Mutations in an antibody Fv modelled against acyl carrier protein

The target was acyl carrier protein from Gammaproteobacteria: MDTKQLRELILTELCNIAPEIEKDEVPDDQDFREALELDSMDFLSLVIAVSQQTKVNIPEVDYPKVLTLNDMINYINNN

The starting Fv, numbered sequentially along each chain, was: VH: QVQLVQSGAEVKKPGASVKVSCKASGYTFINYYIHWVRQAPGQGLEWMGYIDPVINITKYAQNFQDRVTMTRDTSISTAYMELSRLRSDDTAVYYCARASEELKLMILGYWGQGTTVTVSS VL: DIVMSQSPSSLSASVGDRVTITCKSSQSLFFSLKNANRLAWYQQKPGKSPKLLIYWASNRASGVPDRFSGSGSGTDFTLTISSLQPEDFATYYCQQHQSGVTFGQGTKLEIK

Modelled complex:
């Protein structure tokens, strides 16, 4: 999946989970939880949804590697 | 009632470590960050970091990055802060605090009673 | 890190006075998603834990008297106590949560 498609997938899932968020408000390199006041259950839902849609497993030990939009894109593309 | 009850006062020597506990009650422990804030005698509040108990992720203030460890045990609704290589200027009251309920994850609405840690030779 | 600067460091006032405490941040605290500023105010009395007064610059926390109000935006913020009561003599801290957490150095409010 190319980077543009993956970015759109992640933003779409994020807005599904937290409908108050607009895609252009999502920072590239800031922690989702802090920048968007996204609670941990919403973040976990995002990780699960992206893992399912991309068929890339994201184990709990790797959650620190997927806290930002760009980190999540890079993780999926390298796994 | 939301309550955060901390472990008792500690006296330590320079070079030692201290581990402070914070037992939470009156809410679902994993739903909120636990922050740690300290206050040296006559000084202001200094944020040390937080733990996200759901995903077990921590963030530490830069000044504590290499000496602090924050953990939690969800089975007993308890958070821990361990500070190593203690110096005399680590003498302070150490607070745990829970984030506020709504969308204000980093706003500290509930505070423990504080734990006095004295570091002296 | 975002640096928080409070002024004054201390002040003396009488019961019934109007008091203003300022807090300045080194970076904007504006959060466009909620159209709000990520700034809180805390009150602390000697020997006690801090108490949340104001969140998002201007919202009073539950149980906080109406005489406390917060204002400001961007980098400049103000806590106002409209008519001091005896129980208001304390130290006040601002706190940002735009990037991590940083407290101001505190403002000690003393009886004149």
């Amino acid at each position: 999946m190319d980077t543009k498609q993956l970015r759109e997938l992640i933003l779409t899932e994020l807005c599904n989970i937290a409908p108050e968020i607009e895609k252009d408000e999502v920072p590239d390199d800031q922690d989702f939880r802090e920048a968007l006041e996204l609670d941990s259950m919403d973040f976990l839902s995002l990780v699960i949804a992206v893992s399912q849609q991309t068929k890339v497993n994201i184990p709990e030990v790797d959650y620190p590697k997927v806290l930002t939009l760009n980190d999540m894109i890079n993780y999926i593309n390298n796994n | 009632q939301v309550q955060l009850v901390q472990s008792g006062a500690e006296v330590k020597k320079p070079g030692a470590s201290v581990k402070v506990s914070c037992k939470a009650s009156g809410y679902t422990f994993i739903n909120y960050y636990i922050h740690w804030v300290r206050q040296a005698p006559g000084q202001g509040l200094e944020w040390m970091g937080y733990i996200d108990p759901v995903i077990n992720i921590t963030k530490y203030a830069q000044n504590f990055q290499d000496r602090v460890t924050m953990t939690r045990d969800t089975s007993i609704s308890t958070a821990y802060m361990e500070l190593s290589r203690l110096r005399s200027d680590d003498t302070a009251v150490y607070y745990c605090a829970r984030a506020s309920e709504e969308l204000k994850l980093m706003i500290l609405g509930y505070w423990g009673q504080g734990t006095t840690v004295t570091v002296s030779s | 890190d975002i640096v928080m600067s409070q002024s004054p460091s201390s002040l003396s006032a009488s019961v019934g006075d109007r008091v203003t405490i300022t807090c300045k941040s080194s970076q904007s605290l504006f959060f466009s998603l909620k159209n709000a500023n990520r700034l809180a105010w805390y009150q602390q009395k000697p020997g006690k834990s801090p108490k949340l007064l104001i969140y998002w610059a201007s919202n009073r926390a539950s149980g906080v008297p109406d005489r406390f109000s917060g204002s400001g935006s961007g980098t400049d913020f103000t806590l106002t106590i409209s008519s001091l009561q005896p129980e208001d003599f304390a130290t006040y801290y601002c706190q940002q949560h735009q990037s991590g957490v940083t407290f101001g150095q505190g403002t000690k409010l003393e009886i004149k």

Nothing here was measured in an experiment; all structures and binding effects were computational predictions.

In trial 1, under VL Trp56His, predicted binding was essentially unaffected. The tryptophan, in CDR-L2, only grazed target Glu37, and the smaller histidine did the same, which suggested that little depended on this ring. VL Arg38 stopped resting against target Ala35 at no evident cost. The starting Fv remained the working design.

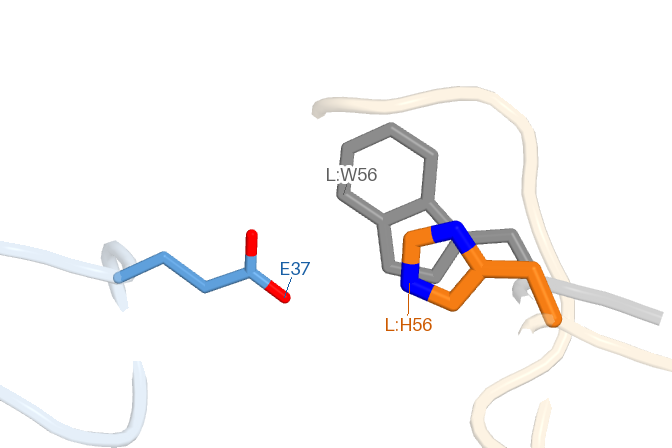
VL Trp56His beside target Glu37, with the old side chain in gray, the new one in orange and the target in blue. In every panel, a dashed line is a polar contact in that particular model; the description keeps to bonds found in a majority of the models.

In trial 2, introducing VH Tyr33Met/Ile55Asp produced a predicted loss in binding. VH Tyr33 in CDR-H1 had brushed target Arg33 and Ser40, while VH Ile55 in CDR-H2 had lain against target Phe43 and Tyr63. The variant could not be placed reliably, so its contacts were unknown. A carboxylate would be a poor partner for those aromatic rings, but neither mutation was tested alone. Both were dropped.

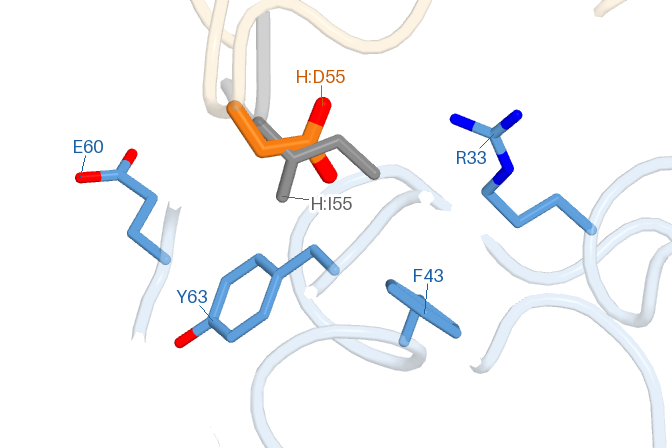
VH Ile55Asp with target Arg33, Phe43, Glu60 and Tyr63.

In trial 3, the VH Ile55Leu variant's computed affinity improved over the working design. Leucine kept the contacts with target Phe43 and Tyr63 and also reached target Ser40 and Leu44, while VH Tyr50 settled against target Arg33. Leucine and isoleucine are equal in size, but leucine branches one carbon farther from the backbone, so the gain probably came from shape. The mutation was carried forward.

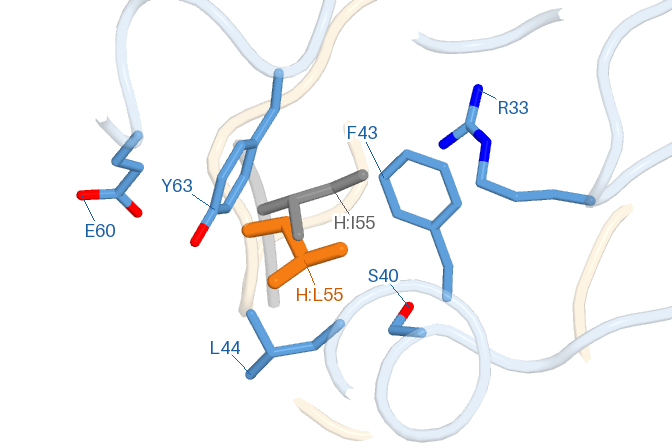
VH Ile55Leu with target Ser40, Phe43, Leu44 and Tyr63.

In trial 4, the modelled interface after VH Tyr33Val was plausibly more stable. In the working design the tyrosine now formed a hydrogen bond to target Arg33, whereas valine only skimmed target Ser40. Elsewhere, VH Val54 reached target Met41, and VH Lys59 gained a salt bridge to target Asp31, though it also approached the positive target Arg33. VH Lys59 and Met106 lost packing against target Glu34, as did VL Leu33 against target Ile21. Removing the bulky ring may have let CDR-H2 seat better. Valine joined the working design.

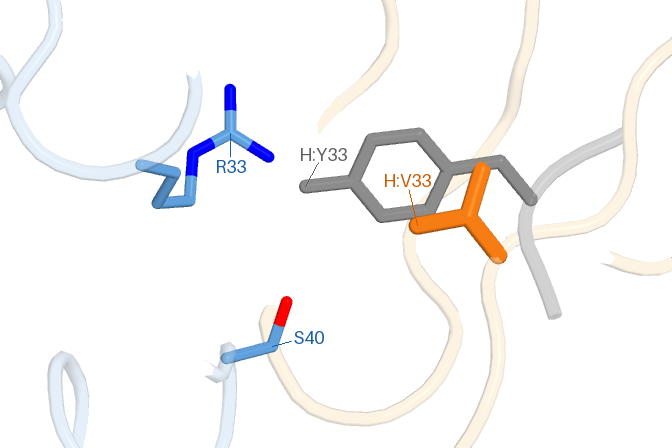
VH Tyr33Val with target Arg33 and Ser40.

In trial 5, the VH Val54Lys variant's predicted grip on the target was looser than before. Both side chains at this CDR-H2 position lay against target Ser40 and Met41, and the variant even added contacts, including a salt bridge from VL Lys34 to target Glu20. The contacts therefore did not explain the loss, although partly burying a charge beside methionine could be costly. Valine stayed.

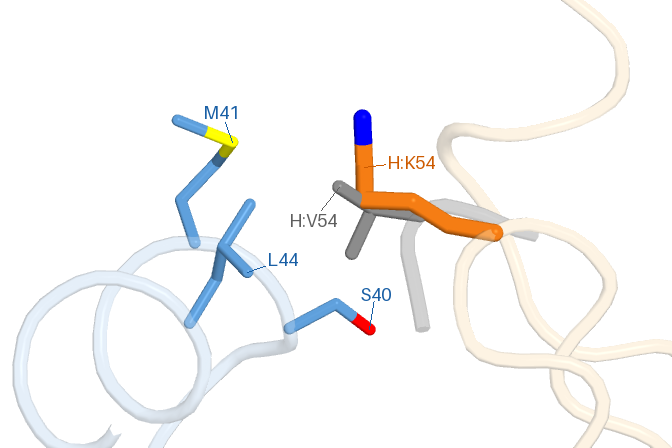
VH Val54Lys with target Ser40, Met41 and Leu44.

In trial 6, under VH Val54Asn, predicted binding was worse. Asparagine formed a hydrogen bond to target Ser40 but gave up target Met41, and neighbouring VH Leu55 lost target Leu44. Gains elsewhere, again including the bridge from VL Lys34 to target Glu20, did not compensate. Together with the lysine result, this suggested that the site preferred a nonpolar side chain. The mutation was dropped.

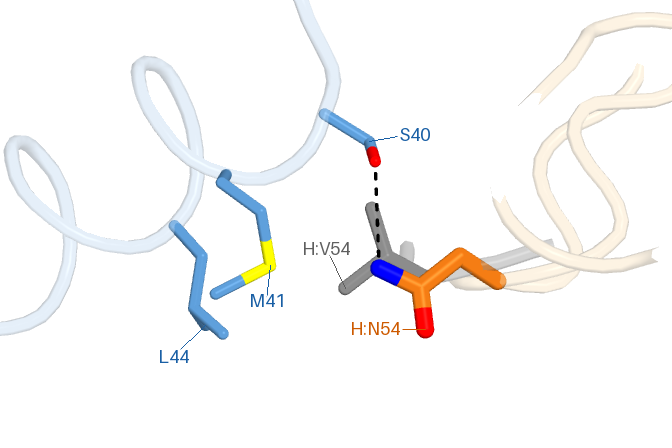
VH Val54Asn with target Ser40, Met41 and Leu44.

In trial 7, introducing VH Leu105Thr into the working design produced a computed loss in binding. Leucine, in CDR-H3, had rested against target Arg33 and Glu34. Threonine instead made a hydrogen bond to target Glu37, and VH Lys59 regained packing against target Glu34. Charged residues have carbon stems that a hydrophobic side chain can cover, and that cover was probably worth more than a hydrogen bond competing with water. Leucine stayed.

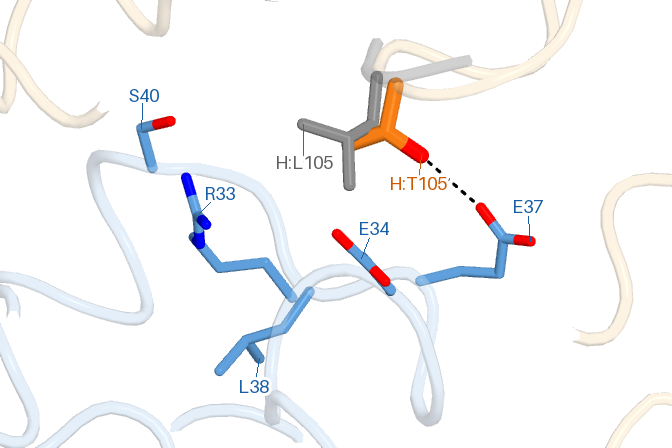
VH Leu105Thr with target Arg33, Glu34 and Glu37.

In trial 8, the VH Asn56Arg/Leu105Arg variant's affinity declined sharply in silico. In CDR-H2, VH Arg56 turned a marginal contact with target Glu60 into a salt bridge. VH Arg105 formed a hydrogen bond to the backbone of target Leu38, but left target Glu34 and put its charge beside target Arg33. VH Val54 also lost target Ser40 and Met41, and VH Lys59 lost its bridge to target Asp31. Repulsion between the arginines was a plausible cause, though the mutations were not separated. Neither was kept.

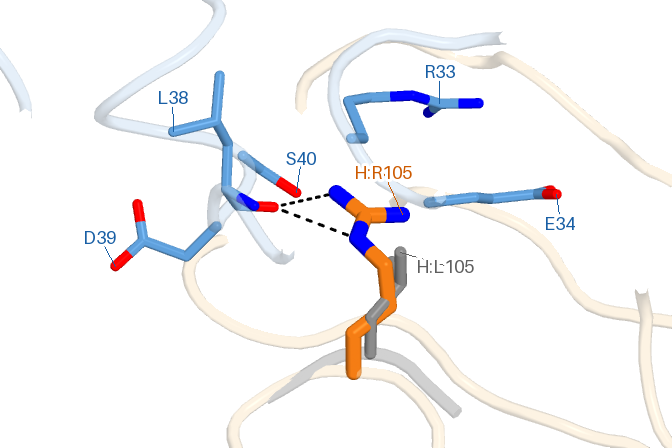
VH Leu105Arg with target Arg33, Glu34 and Leu38.

In trial 9, the modelled interface after VH Leu55Tyr was plausibly less stable. Tyrosine retained target Ser40, Phe43 and Tyr63, reached target Glu60 and made a hydrogen bond to the backbone of target Ser40, but it lost target Leu44. Its neighbours suffered too: VH Val54 came away from target Ser40 and Met41, and VH Ile57 from target Tyr63. The ring seemed too large to let the loop lie close, and leucine was retained.

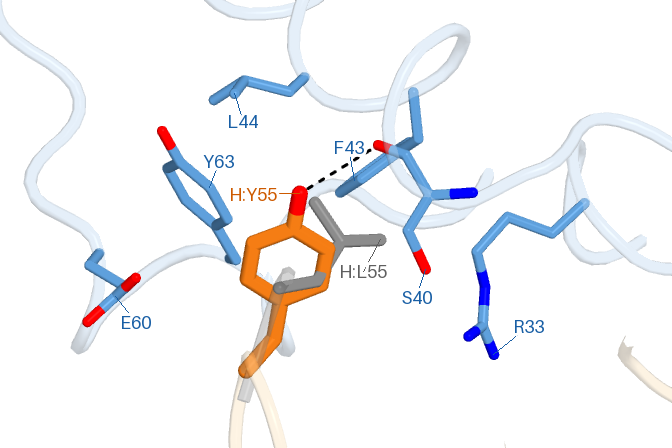
VH Leu55Tyr with target Ser40, Phe43, Leu44, Glu60 and Tyr63.

In trial 10, the VH Leu55Ser/Lys59Asn variant's predicted grip was far looser than before. Serine touched only target Tyr63, abandoning target Ser40, Phe43 and Leu44. Farther along CDR-H2, asparagine removed the positive charge near target Arg33, but replaced salt bridges to target Asp31 and Glu34 with a hydrogen bond to the latter. Hydrophobic burial and charge pairing were probably both weakened, in unknown proportions. The pair was discarded.

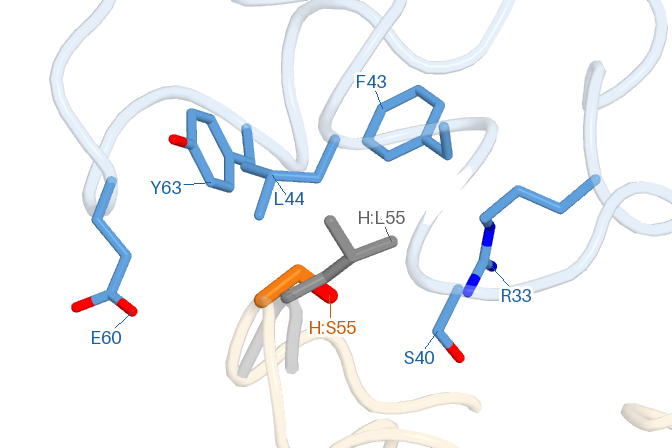
VH Leu55Ser with target Ser40, Phe43, Leu44 and Tyr63.

In trial 11, under VH Leu55Ala, computed binding was worse. Like serine, alanine reached only target Tyr63. VH Ile57 picked up target Phe43, but other contacts went, including that of VH Val54 with target Met41. Being nonpolar was apparently not enough, since alanine seemed too short for a site where tyrosine had seemed too bulky. The working design kept leucine.

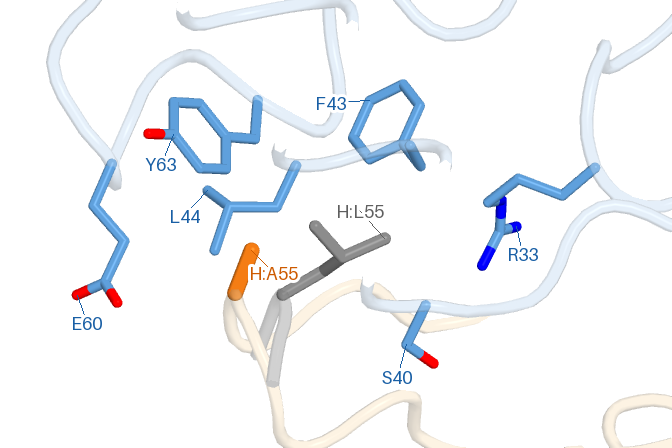
VH Leu55Ala with target Ser40, Phe43, Leu44 and Tyr63.

In trial 12, introducing VL Phe31Asn produced no net change in predicted binding. The CDR-L1 phenylalanine had leaned on target Ala35, and asparagine instead formed a hydrogen bond to that residue's backbone. VL Lys34 gained contact with target Glu37, and VL Arg38 added packing against target Ala35. These interactions may have roughly repaid the loss of the ring. The working design was unchanged.

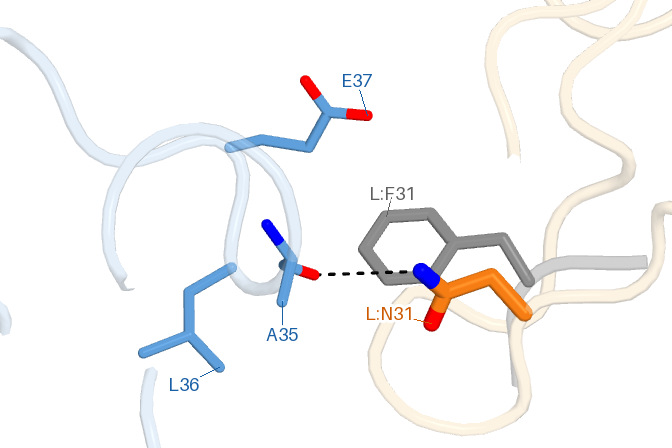
VL Phe31Asn with target Ala35, Leu36 and Glu37.

In trial 13, the VH Leu55Tyr/Ile57Tyr variant's computed affinity fell far below that of the working design. VH Leu55 had covered the patch around target Phe43, and VH Ile57, also in CDR-H2, had met target Tyr63, Pro64 and Leu67. No trustworthy bound arrangement emerged, so new contacts could not be assigned. Tyrosine at VH 55 had already been unfavorable alone, and a second large ring may have added to the crowding. Neither mutation was kept.

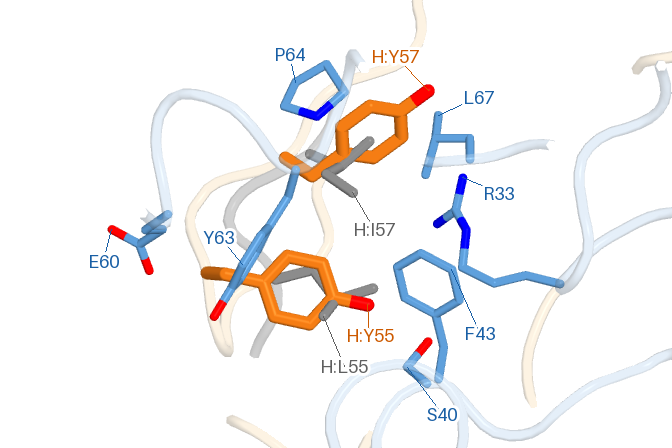
VH Leu55Tyr/Ile57Tyr, laid onto the working design's pose, with target Phe43, Tyr63, Pro64 and Leu67.

In trial 14, the modelled interface after VH Val54Met/Leu103Ser was plausibly more stable. Methionine preserved valine's contacts with target Ser40 and Met41, offering length without lysine's charge. In CDR-H3, serine exchanged leucine's nonpolar contact with target Glu37 for a hydrogen bond, a natural pairing of hydroxyl and carboxylate. New packing also joined VH Tyr50 to target Glu34, VH Ile57 to target Arg33, and VL Lys34 to target Glu37. Either mutation could have supplied the gain, and both were carried forward.

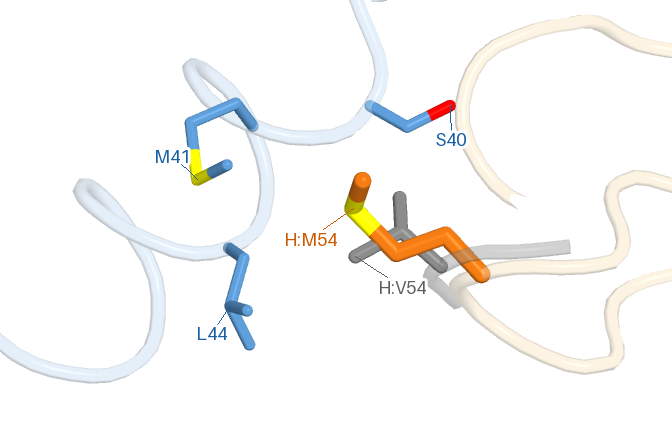
VH Val54Met with target Ser40, Met41 and Leu44.

In trial 15, the VH Ile57Val/Leu105Ile variant's predicted grip was tighter than before. Valine held on to target Tyr63 and Leu67 and traded target Arg33 for Pro64, while VH Leu55 took up contact with target Arg33. Isoleucine covered target Arg33 and Glu34 just as leucine had. Both positions stayed aliphatic, so a finer steric fit was the likely reason, though neither could be credited alone. Both mutations entered the working design.

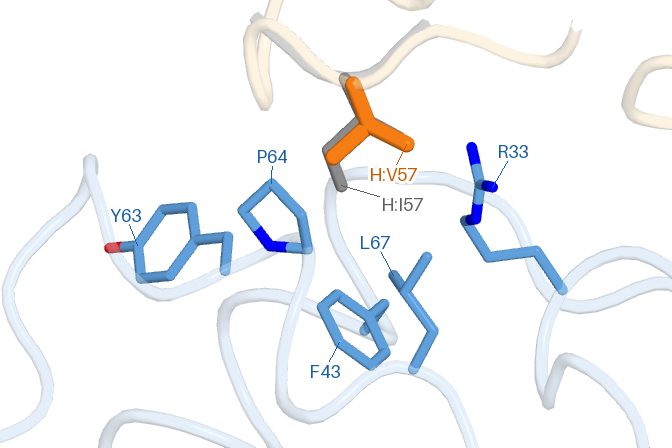
VH Ile57Val with target Arg33, Tyr63, Pro64 and Leu67.

In trial 16, under VL Ser32Tyr, predicted binding was about the same. The CDR-L1 serine had scarcely reached target Glu25, whereas tyrosine lay against it, and VL Leu33 gained contact with target Glu20. Extra contact with these flexible acidic side chains apparently added little, and the mutation was not adopted.

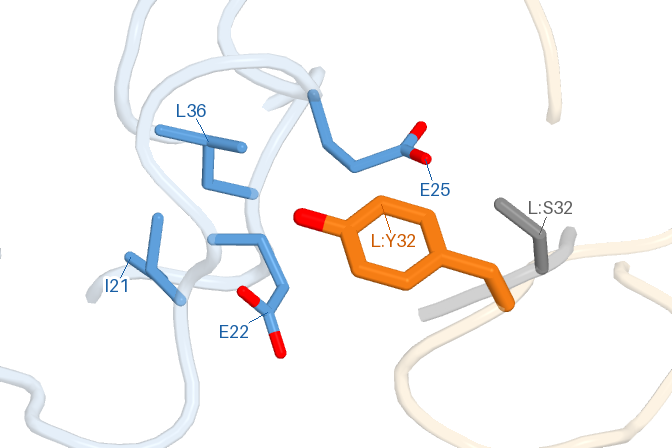
VL Ser32Tyr with target Ile21, Glu22, Glu25 and Leu36.

The best design overall came from trial 15 and carried VH Tyr33Val/Val54Met/Ile55Leu/Ile57Val/Leu103Ser/Leu105Ile, with VL unchanged. It was predicted to bind far better than the start, through a confidently modelled interface.

Its sequence was: VH: QVQLVQSGAEVKKPGASVKVSCKASGYTFINYVIHWVRQAPGQGLEWMGYIDPMLNVTKYAQNFQDRVTMTRDTSISTAYMELSRLRSDDTAVYYCARASEESKIMILGYWGQGTTVTVSS VL: DIVMSQSPSSLSASVGDRVTITCKSSQSLFFSLKNANRLAWYQQKPGKSPKLLIYWASNRASGVPDRFSGSGSGTDFTLTISSLQPEDFATYYCQQHQSGVTFGQGTKLEIK

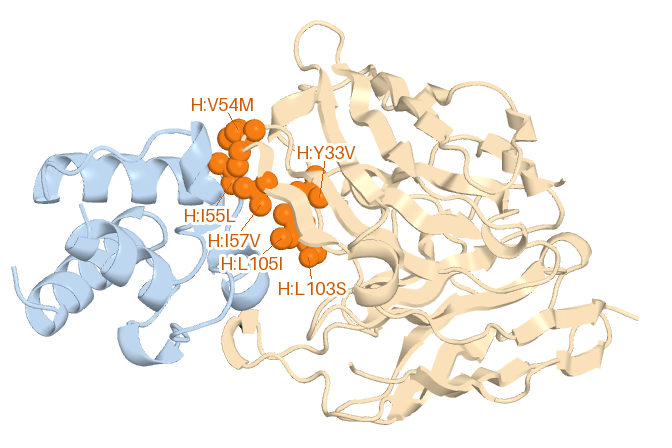
The whole final complex, with the target in pale blue, the Fv in pale orange and the side chains that differ from the start as orange spheres.

Against this target, the predictions favored an interface carried by VH CDR-H2, with aliphatic side chains of closely matched size. Leucine was preferred at VH 55, against target Phe43 and Tyr63, over isoleucine, alanine and tyrosine. VH 54 did best with a nonpolar residue beside target Met41, and VH 57 with a small branched one against target Tyr63, Pro64 and Leu67. In CDR-H1, valine was favored over tyrosine at VH 33. In CDR-H3, leucine or isoleucine at VH 105 suited target Arg33 and Glu34, and serine at VH 103 gave target Glu37 a hydrogen bond. The final choices at VH 54, 57, 103 and 105 were supported only as pairs.

Polar contacts surrounded this core in the final model, although most were never tested individually. VH Tyr50 and Asp52 engaged target Arg33, VH Lys59 bridged to target Asp31 and Glu34, and framework VH Arg72 bridged to target Glu60. VL Arg38 and the backbone of VH Lys104 both held target Glu37. VL 31, 32 and 56 tolerated the substitutions tried without predicted benefit.

The predictions argued against polar or charged residues at VH 54, 55 and 105, and against large rings at VH 55, alone or together with VH 57. They favored preserving a snug nonpolar fit at these positions over trading it for a new hydrogen bond or salt bridge.